Mutants of a minibinder against archaeal ribosomal protein uL22

The target was archaeal uL22, a protein of the large ribosomal subunit. Its binding site consisted mostly of loops, with some helix and strand, and mixed exposed tyrosines and small nonpolar patches with many arginines and lysines.

Target sequence: MPTWGYSSHKYDPDRMVRASGRDLRISPKEATEVCNAIRYMFLEDAIEYLKRVISKKEAIPYRRYKKKIAHKAGLGERFGIPSGRYPVKACKEIIKVLENARANAENKGLNIENLRISHICAQKGSVIKSYIPRAFGRATPFFHPLTHIEVVVEEVSR

Starting binder, 80 residues: MVELLEEMLDLIEERQDELVALYYRQLVVVERMKEAGGEEVGKRVEARVLRTFYRQMYPLNKMEREVFKELLEAEAEEEQ

In silico complex, binder last:
């Protein structure tokens, strides 16, 4: 059973809006951690938080932190700081989806200050193949998974 | 110190999961109220369920971020 787009709670168009991003060039695993970190926040607070993560002033609290993401983050980088706690590219793309949700809510006349993220998930999409040039005309395939982001926000009075 | 901060994060996550589980069960009951012809009552109860859930979840999300910041600082001190 797919986890994205599924809910035991009915969609109410009177107080909810949807937005999505498809075929985003971001890591599905990093996107999932970002989604988990911002789920159930005020929409405006989530956008501000992700901007601070992009500026590296605040980190995404990975729920799988003890699964050695820090040990993997050093591959190919000159700095020893794990990049997995600051998934800047994923945050930028998710902010765009959140801003679309905000615009949809404004068009519907909902109170932006009362919008909460009731659902957000990342799903692995298609894979883009590319190649790393190697000596003697050889090329090594390198796979770039794509990610879909689905967001539902709802107006909830304070 | 790192291990204790990780334990605190685990406890915060456990509480967040408990709130989500309760929230979904309450929403099921709300839908049954609406299906039983109590649409207006169901809407009022739903509003209170939503407000309570978000009011309880917000401080846990904030504490999670704060504890995680302390964890990163503790890890940096251990590298020295």
């Amino acid at each position: 059973m797919p986890t994205w787009g599924y809910s035991s709670h009915k969609y109410d168009p009177d107080r909810m809006v949807r937005a999505s991003g498809r075929d985003l060039r971001i890591s599905p695993k990093e996107a999932t951690e970002v989604c988990n970190a911002i789920r159930y926040m005020f929409l405006e607070d989530a956008i501000e938080y992700l901007k601070r993560v992009i500026s590296k002033k605040e980190a995404i609290p990975y729920r799988r932190y003890k699964k050695k993401i820090a040990h993997k983050a050093g591959l190919g980088e000159r700095f020893g700081i794990p990049s997995g706690r600051y998934p800047v590219k994923a945050c930028k793309e998710i902010i765009k989806v959140l801003e679309n949700a905000r615009a949809n809510a404004e068009n519907k006349g909902l109170n932006i200050e009362n919008l909460r993220i009731s659902h957000i998930c990342a799903q692995k999409g298609s894979v883009i193949k590319s190649y790393i040039p190697r000596a003697f005309g050889r090329a090594t395939p390198f796979f770039h998974p794509l990610t879909h982001i689905e967001v539902v926000v709802e107006e909830v009075s304070r | 110190m790192v291990e204790l901060l990780e334990e605190m994060l685990d406890l915060i996550e456990e509480r967040q999961d408990e709130l989500v589980a309760l929230y979904y069960r309450q929403l099921v009951v709300v839908e049954r109220m609406k299906e039983a012809g109590g649409e207006e009552v169901g809407k009022r109860v739903e509003a209170r369920v939503l407000r309570t859930f978000y009011r309880q979840m917000y401080p846990l999300n904030k504490m999670e971020r704060e504890v995680f910041k302390e964890l990163l600082e503790a890890e940096a001190e251990e590298e020295q």

Every structure and binding outcome described here was computed, and none came from an experiment. The binder met the site with two helices. Each mutant was made from and compared with the template, meaning the best design up to that point.

The first mutant combined Tyr24 to Glu on helix 1 with Arg55 to Glu on helix 2. Tyr24 had only grazed target Ser8 and Tyr40, and Arg55 had no stable partner. What followed for predicted binding was no net effect, and the template stayed. Glu24 brushed target Tyr6 and Ser8 while Glu55 remained free, suggesting that neither position contributed much in this pose.

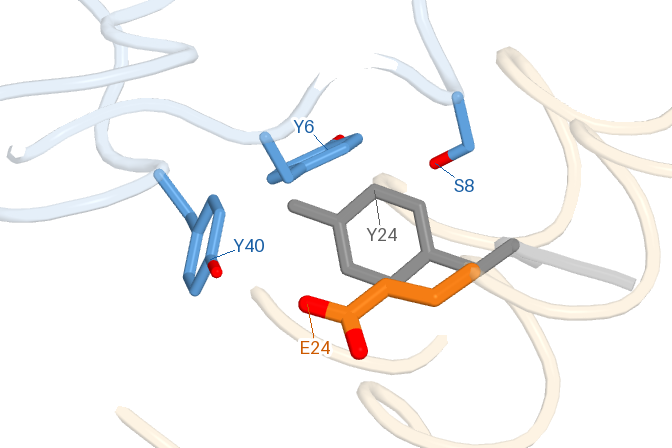
Tyr24 to Glu, with the old side chain in gray, the new one in orange, and target Tyr6, Ser8 and Tyr40 in blue. Here and below, any dashes link polar atoms that lie close in one sampled model; the description keeps to bonds found in a majority of the models.

Tyr23 to Arg on helix 1 came with Asn61 to Gln on helix 2. Both old residues made marginal contacts, Tyr23 with target Glu154 and Asn61 with target Arg39, Tyr40 and Met41. With these mutations the complex was predicted to form far more readily, and the mutant became the template. Arg23 hydrogen-bonded to the target backbone at Ser7, and Gln61 did so at Arg39. Binder Tyr24 also settled against target Tyr6, and binder Glu31 paired with target Lys10. The longer reach of the new side chains probably helped, though their shares could not be separated.

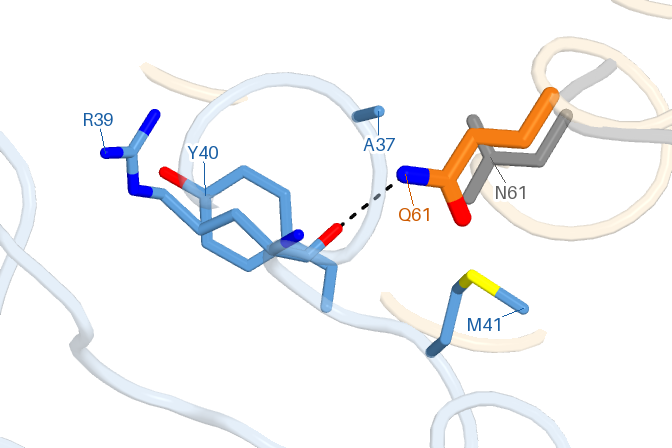
Asn61 to Gln beside target Ala37, Arg39, Tyr40 and Met41.

Asp17 to Leu and Leu27 to Ser both lay on helix 1, where Asp17 had no lasting contact and Leu27 rested on target His9. The pair rendered the binder far less potent in the prediction and was dropped. Leu17 reached target Met1, but Ser27 held nothing, the pose shifted, and binder Arg51 left target Ser157. Losing the nonpolar cover on His9 was a plausible cause, although Leu17 may also have drawn the binder out of place.

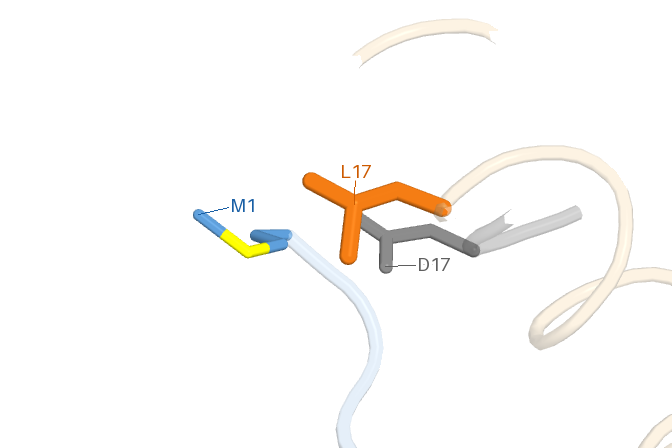
Asp17 to Leu beside target Met1.

Tyr24 to Asp replaced a ring that now lay against target Pro2, Trp4 and Tyr6. In essence, it left modelled binding as it was, and the template was kept. Asp24 found no steady partner, while binder Glu31 added packing against target Lys10. The ring's contacts with the target's N-terminal stretch were apparently dispensable.

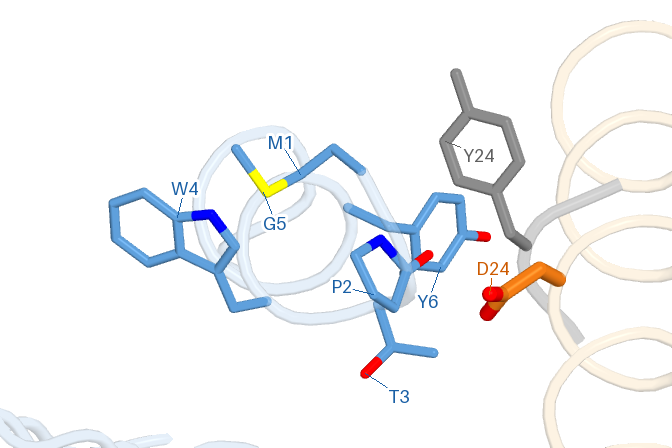
Tyr24 to Asp near the target stretch from Met1 to Tyr6.

Arg23 to Pro was paired with Phe68 to Val on helix 2. Arg23 had bonded to the backbone of target Ser7, and Phe68 had nestled among target Ala59, Ile60, Pro61 and Arg85. The prediction marked the pair as strongly affinity-reducing. The binder could not be placed reliably, so no new contacts could be read. Proline tends to break helices and valine fills much less space than phenylalanine, so either could have been responsible.

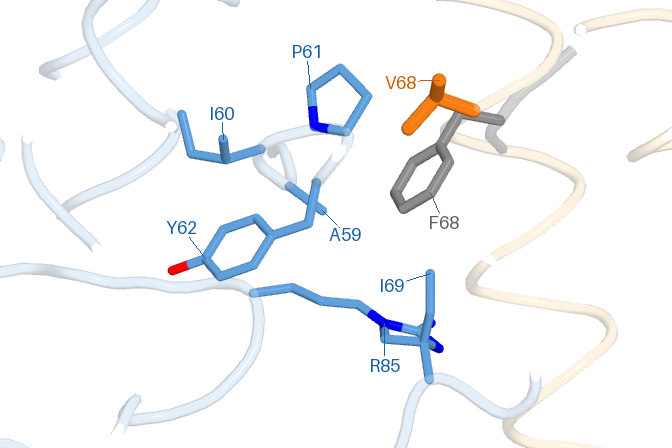
Phe68 to Val, laid onto the template's pose, with target Ala59, Ile60, Pro61 and Arg85.

Tyr54 to Val altered a helix 2 residue that packed against target Tyr40, Arg116, Glu154 and Val156 and hydrogen-bonded to Glu154. What followed was a large impairment of predicted binding, with no trustworthy arrangement of the complex. A short, branched side chain presumably could not span those residues, and it had no hydroxyl to offer the glutamate.

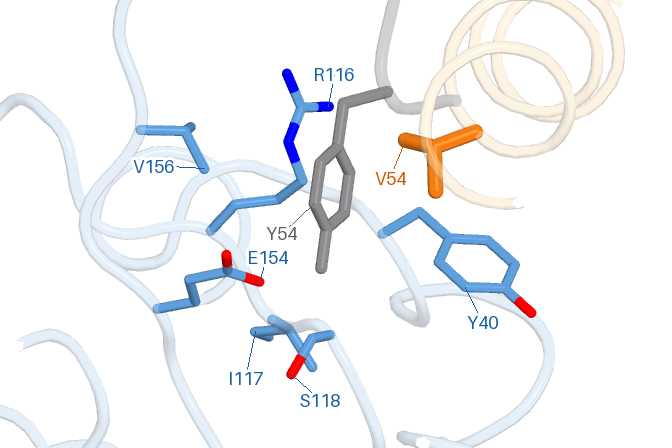
Tyr54 to Val among target Tyr40, Arg116, Glu154 and Val156.

Phe68 to Gln changed only the ring lying on target Ala59, Ile60, Pro61 and Arg85. With this mutation the complex was expected to form far less readily. Gln68 kept Ala59 and Pro61 but lost Ile60 and Arg85, and a new contact between binder Leu72 and target Ala59 did not compensate. This patch seemed to need a broad nonpolar face, which a flexible amide lacks.

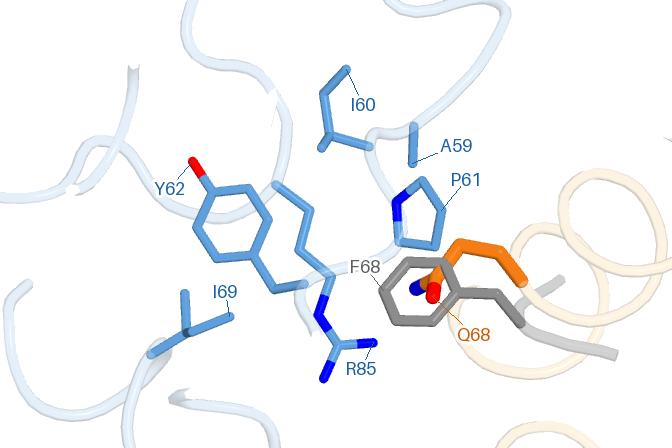
Phe68 to Gln among target Ala59, Ile60, Pro61 and Arg85.

Phe53 to Lys replaced a helix 2 ring that leaned on target Tyr40. It made the binder far less potent by computation, and no dependable pose emerged. The likely costs were the loss of ring-to-ring packing and the arrival of a positive charge near target Arg116.

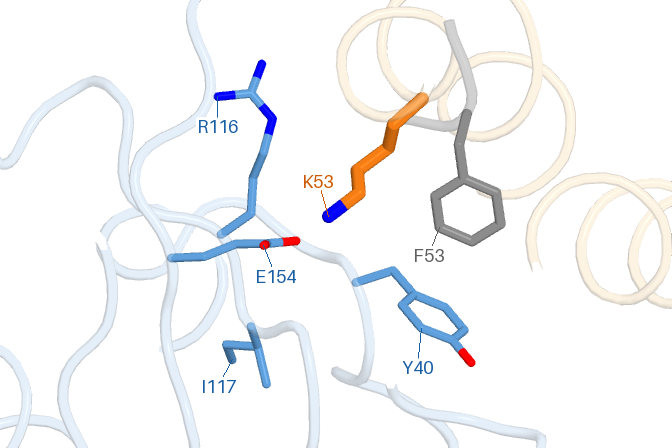
Phe53 to Lys, laid onto the template's pose, with target Tyr40, Arg116, Ile117 and Glu154.

Tyr24 to Asp returned together with Tyr58 to Thr on helix 2. Tyr24 had covered target Pro2, Trp4 and Tyr6, while Tyr58 had only skimmed target Asp45. The pair boosted predicted binding, and both mutations entered the template. In a shifted pose, Thr58 hydrogen-bonded to target Arg116, Asp24 grazed target Ser7, and binder Glu75 lost its salt bridge to target Arg85. Since Asp24 alone had been neutral, the gain probably came from Thr58, by itself or in concert with Asp24.

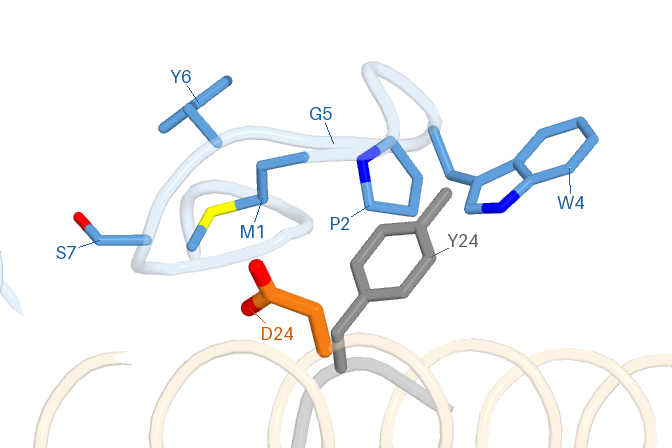
Tyr24 to Asp near target Pro2, Trp4, Tyr6 and Ser7.

Glu64 to Tyr changed a helix 2 residue that touched target Pro61 and formed a salt bridge with target Arg63. It was classed as affinity-enhancing in the prediction and carried forward. Tyr64 stayed on Pro61, and helix 1 took up Arg63: binder Glu6 gained a salt bridge and a backbone hydrogen bond to it, and binder Leu9 packed against it. Aromatic rings sit well on proline, so the mutation may have improved that packing while leaving the arginine to other partners.

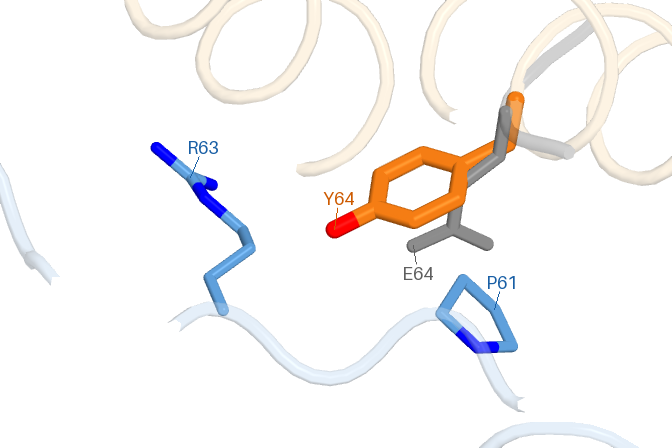
Glu64 to Tyr beside target Pro61 and Arg63.

Asp17 to Glu lengthened an acid that had no stable target contact. No net effect on computed binding followed, and the template kept Asp17. Glu17 was likewise unengaged, as might be expected of a conservative change away from the interface. The salt bridge from binder Glu31 to target Lys10 disappeared at no evident cost.

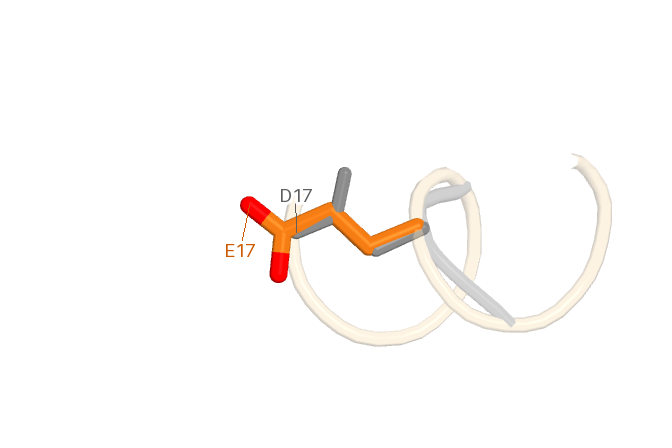
Asp17 to Glu, with no target residue near enough to be drawn.

Val20 to Tyr changed the helix 1 residue that sat against target Tyr40. With tyrosine there, the complex was predicted to form far less readily, and its geometry was left uncertain. Binder Phe53, Tyr54 and Met57 already surrounded the same target ring, so there was probably too little room for another large side chain.

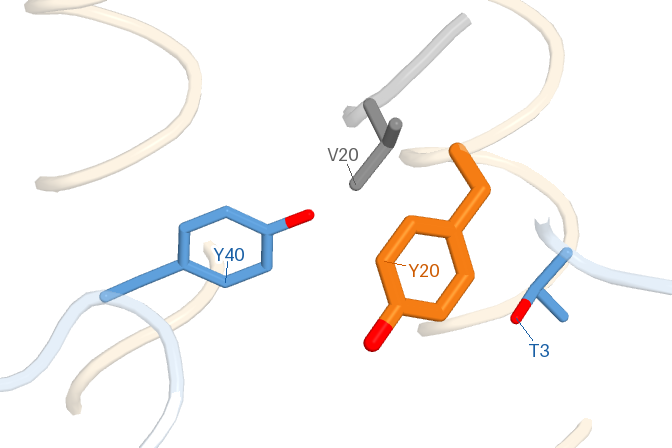
Val20 to Tyr near target Thr3 and Tyr40.

Tyr54 to Lys again replaced the ring that spanned target Tyr40, Arg116, Glu154 and Val156. The binder was modelled as far less potent and had no convincing placement. Lysine could in principle pair with Glu154, but it lacks a flat face and would bring like charge close to Arg116. Together with the valine result, this suggested that the tyrosine's ring, its hydroxyl or both were needed.

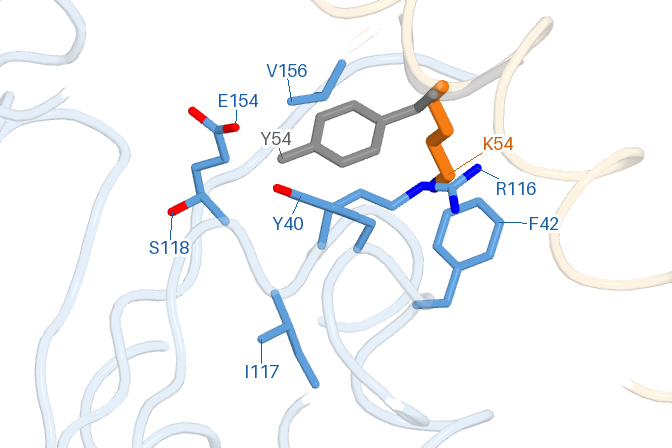
Tyr54 to Lys, laid onto the template's pose, with target Tyr40, Arg116, Glu154 and Val156.

Leu9 to Tyr came with the reversion Thr58 to Tyr. Leu9 had lain along target Arg63, and Thr58 had bonded to target Arg116. The pair reduced predicted binding. The pose moved, Tyr9 merely brushed target Pro61, and Tyr58 again skimmed target Asp45. Binder Glu6 and Asp10 lost their hold on Arg63, although some packing was gained elsewhere. The result fitted a preference for a small polar residue at 58, but added bulk at 9 could also have contributed.

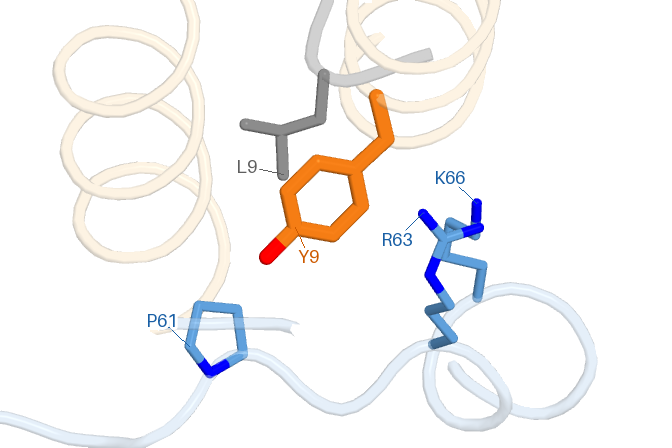
Leu9 to Tyr near target Pro61, Arg63 and Lys66.

Glu6 to Leu and Glu75 to Pro changed one acid on each helix. Glu6 had engaged target Arg63, and Glu75 now bridged target Arg64 and Arg85. The computed verdict was strongly affinity-reducing, with no reliable model of the complex. Removing partners for these arginines and putting a proline into helix 2 were both plausible causes, and this mutant could not distinguish them.

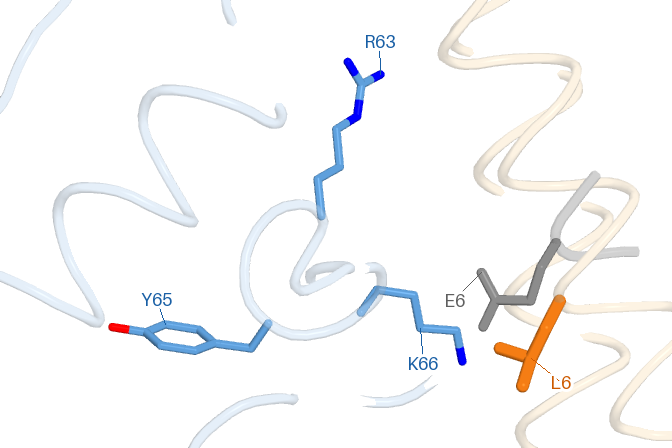
Glu6 to Leu near target Arg63, Tyr65 and Lys66.

Thr58 to Asp was combined with Glu79 to Ala near the binder's C-terminus. Thr58 had hydrogen-bonded to target Arg116, and Glu79 had paired with target Arg64. Predicted binding showed no net change, and neither mutation was adopted. Asp58 formed a salt bridge with Arg116, while Ala79 made no lasting contact. Either small polar residue seemed to serve at 58, although a gain there might have masked a loss at 79.

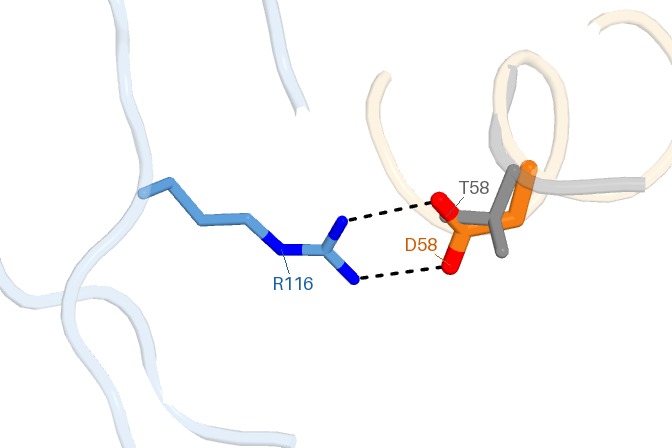
Thr58 to Asp beside target Arg116.

Glu13 to Arg and Asp24 to Asn both fell on helix 1. Glu13 had formed salt bridges with target Arg63 and Lys66, and Asp24 had no steady partner. The mutant complex was expected to form less readily. Arg13 placed positive charge next to Arg63, which lost its contacts with binder Glu6 and Leu9, while Asn24 grazed target Ser8. A new salt bridge from binder Arg65 to target Glu58 did not make up the difference. Repulsion at 13 was the likelier cause, given how tolerant position 24 had been.

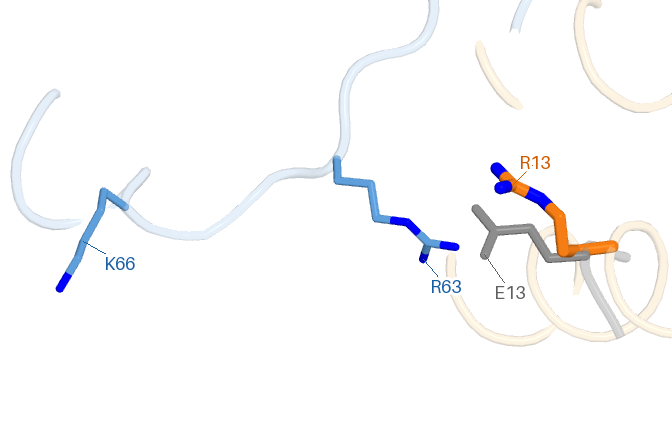
Glu13 to Arg beside target Arg63 and Lys66.

Arg51 to Asp and Glu79 to Asp both fell on helix 2. Arg51 had packed against the target's terminal Arg158 and bonded to its backbone, and Glu79 had paired with target Arg64. The binder remained about equally potent in the prediction, so the template stood. Asp51 only brushed target Val156, Ser157 and Arg158, and Asp79 was unengaged. Salt bridges from binder Glu31 to target Lys10 and from binder Glu75 to target Arg64 also lapsed. These peripheral contacts were probably worth little because water competes for them.

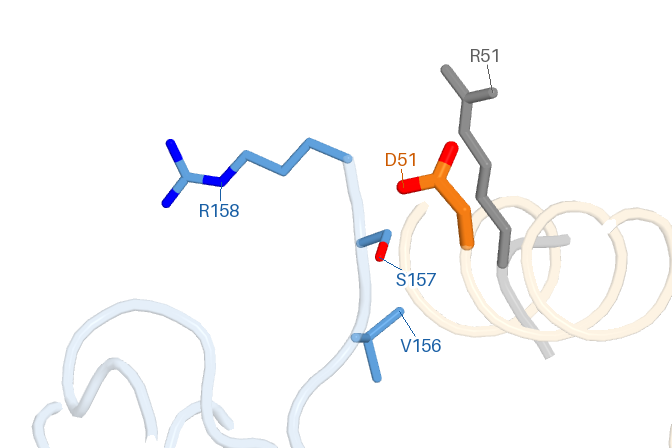
Arg51 to Asp near target Val156, Ser157 and Arg158.

Leu50 to Ile on helix 2 came with the reversion Gln61 to Asn. Leu50 had rested on target Val156, and Gln61 had bonded to the backbone of target Arg39. The pair reduced modelled binding. Ile50 still touched Val156, but Asn61 lost the hydrogen bond and scarcely reached target Arg39 and Tyr40. Target Arg63 also traded binder Glu6 and Leu9 for a hydrogen bond with binder Gln16. Asparagine was probably one carbon too short, though an effect of isoleucine's branching could not be excluded.

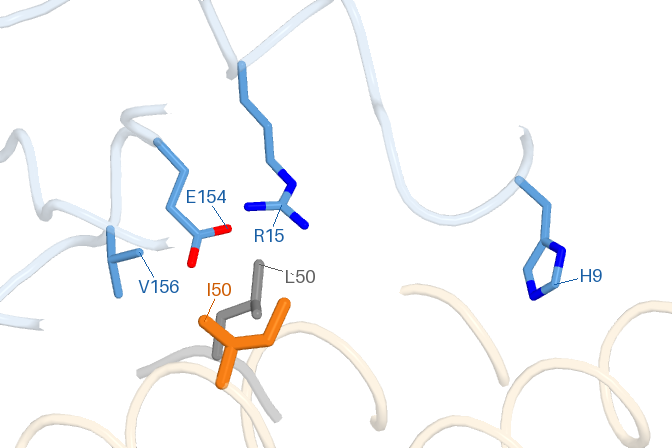
Leu50 to Ile among target His9, Arg15, Glu154 and Val156.

The best design overall was the template carrying Tyr23 to Arg, Tyr24 to Asp, Tyr58 to Thr, Asn61 to Gln and Glu64 to Tyr. It was predicted to bind far better than the starting binder, with a confidently modelled interface.

Best design: MVELLEEMLDLIEERQDELVALRDRQLVVVERMKEAGGEEVGKRVEARVLRTFYRQMTPLQKMYREVFKELLEAEAEEEQ

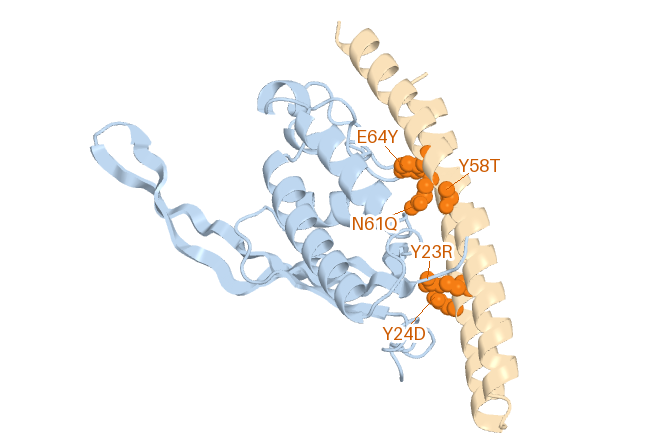
The whole complex, with the target in pale blue, the binder in pale orange, and side chains that differ from the start as orange spheres.

Against this target, the predictions favored a binder with two packed patches. In one, binder Phe53 and Tyr54 joined a compact Val20 around target Tyr40, with Tyr54 also bonding to target Glu154. In the other, aromatic rings at binder positions 64 and 68 covered target Pro61, with Phe68 extending to target Arg85. Between the patches, paired mutations pointed to a small polar residue at 58 for target Arg116 and a glutamine at 61 for the backbone of target Arg39. Other pairs suggested keeping acids at binder 6, 13 and 75 opposite target Arg63, Arg64, Lys66 and Arg85, and leucine at 27 against target His9.

Binder positions 24, 51, 55 and 79 tolerated the substitutions tried, and 17 accepted either acid. The predictions disfavored replacing the rings at 53, 54 or 68 and adding bulk at 20. With less certainty, because other mutations came along, they also argued against positive charge facing target Arg63 and against proline in either helix.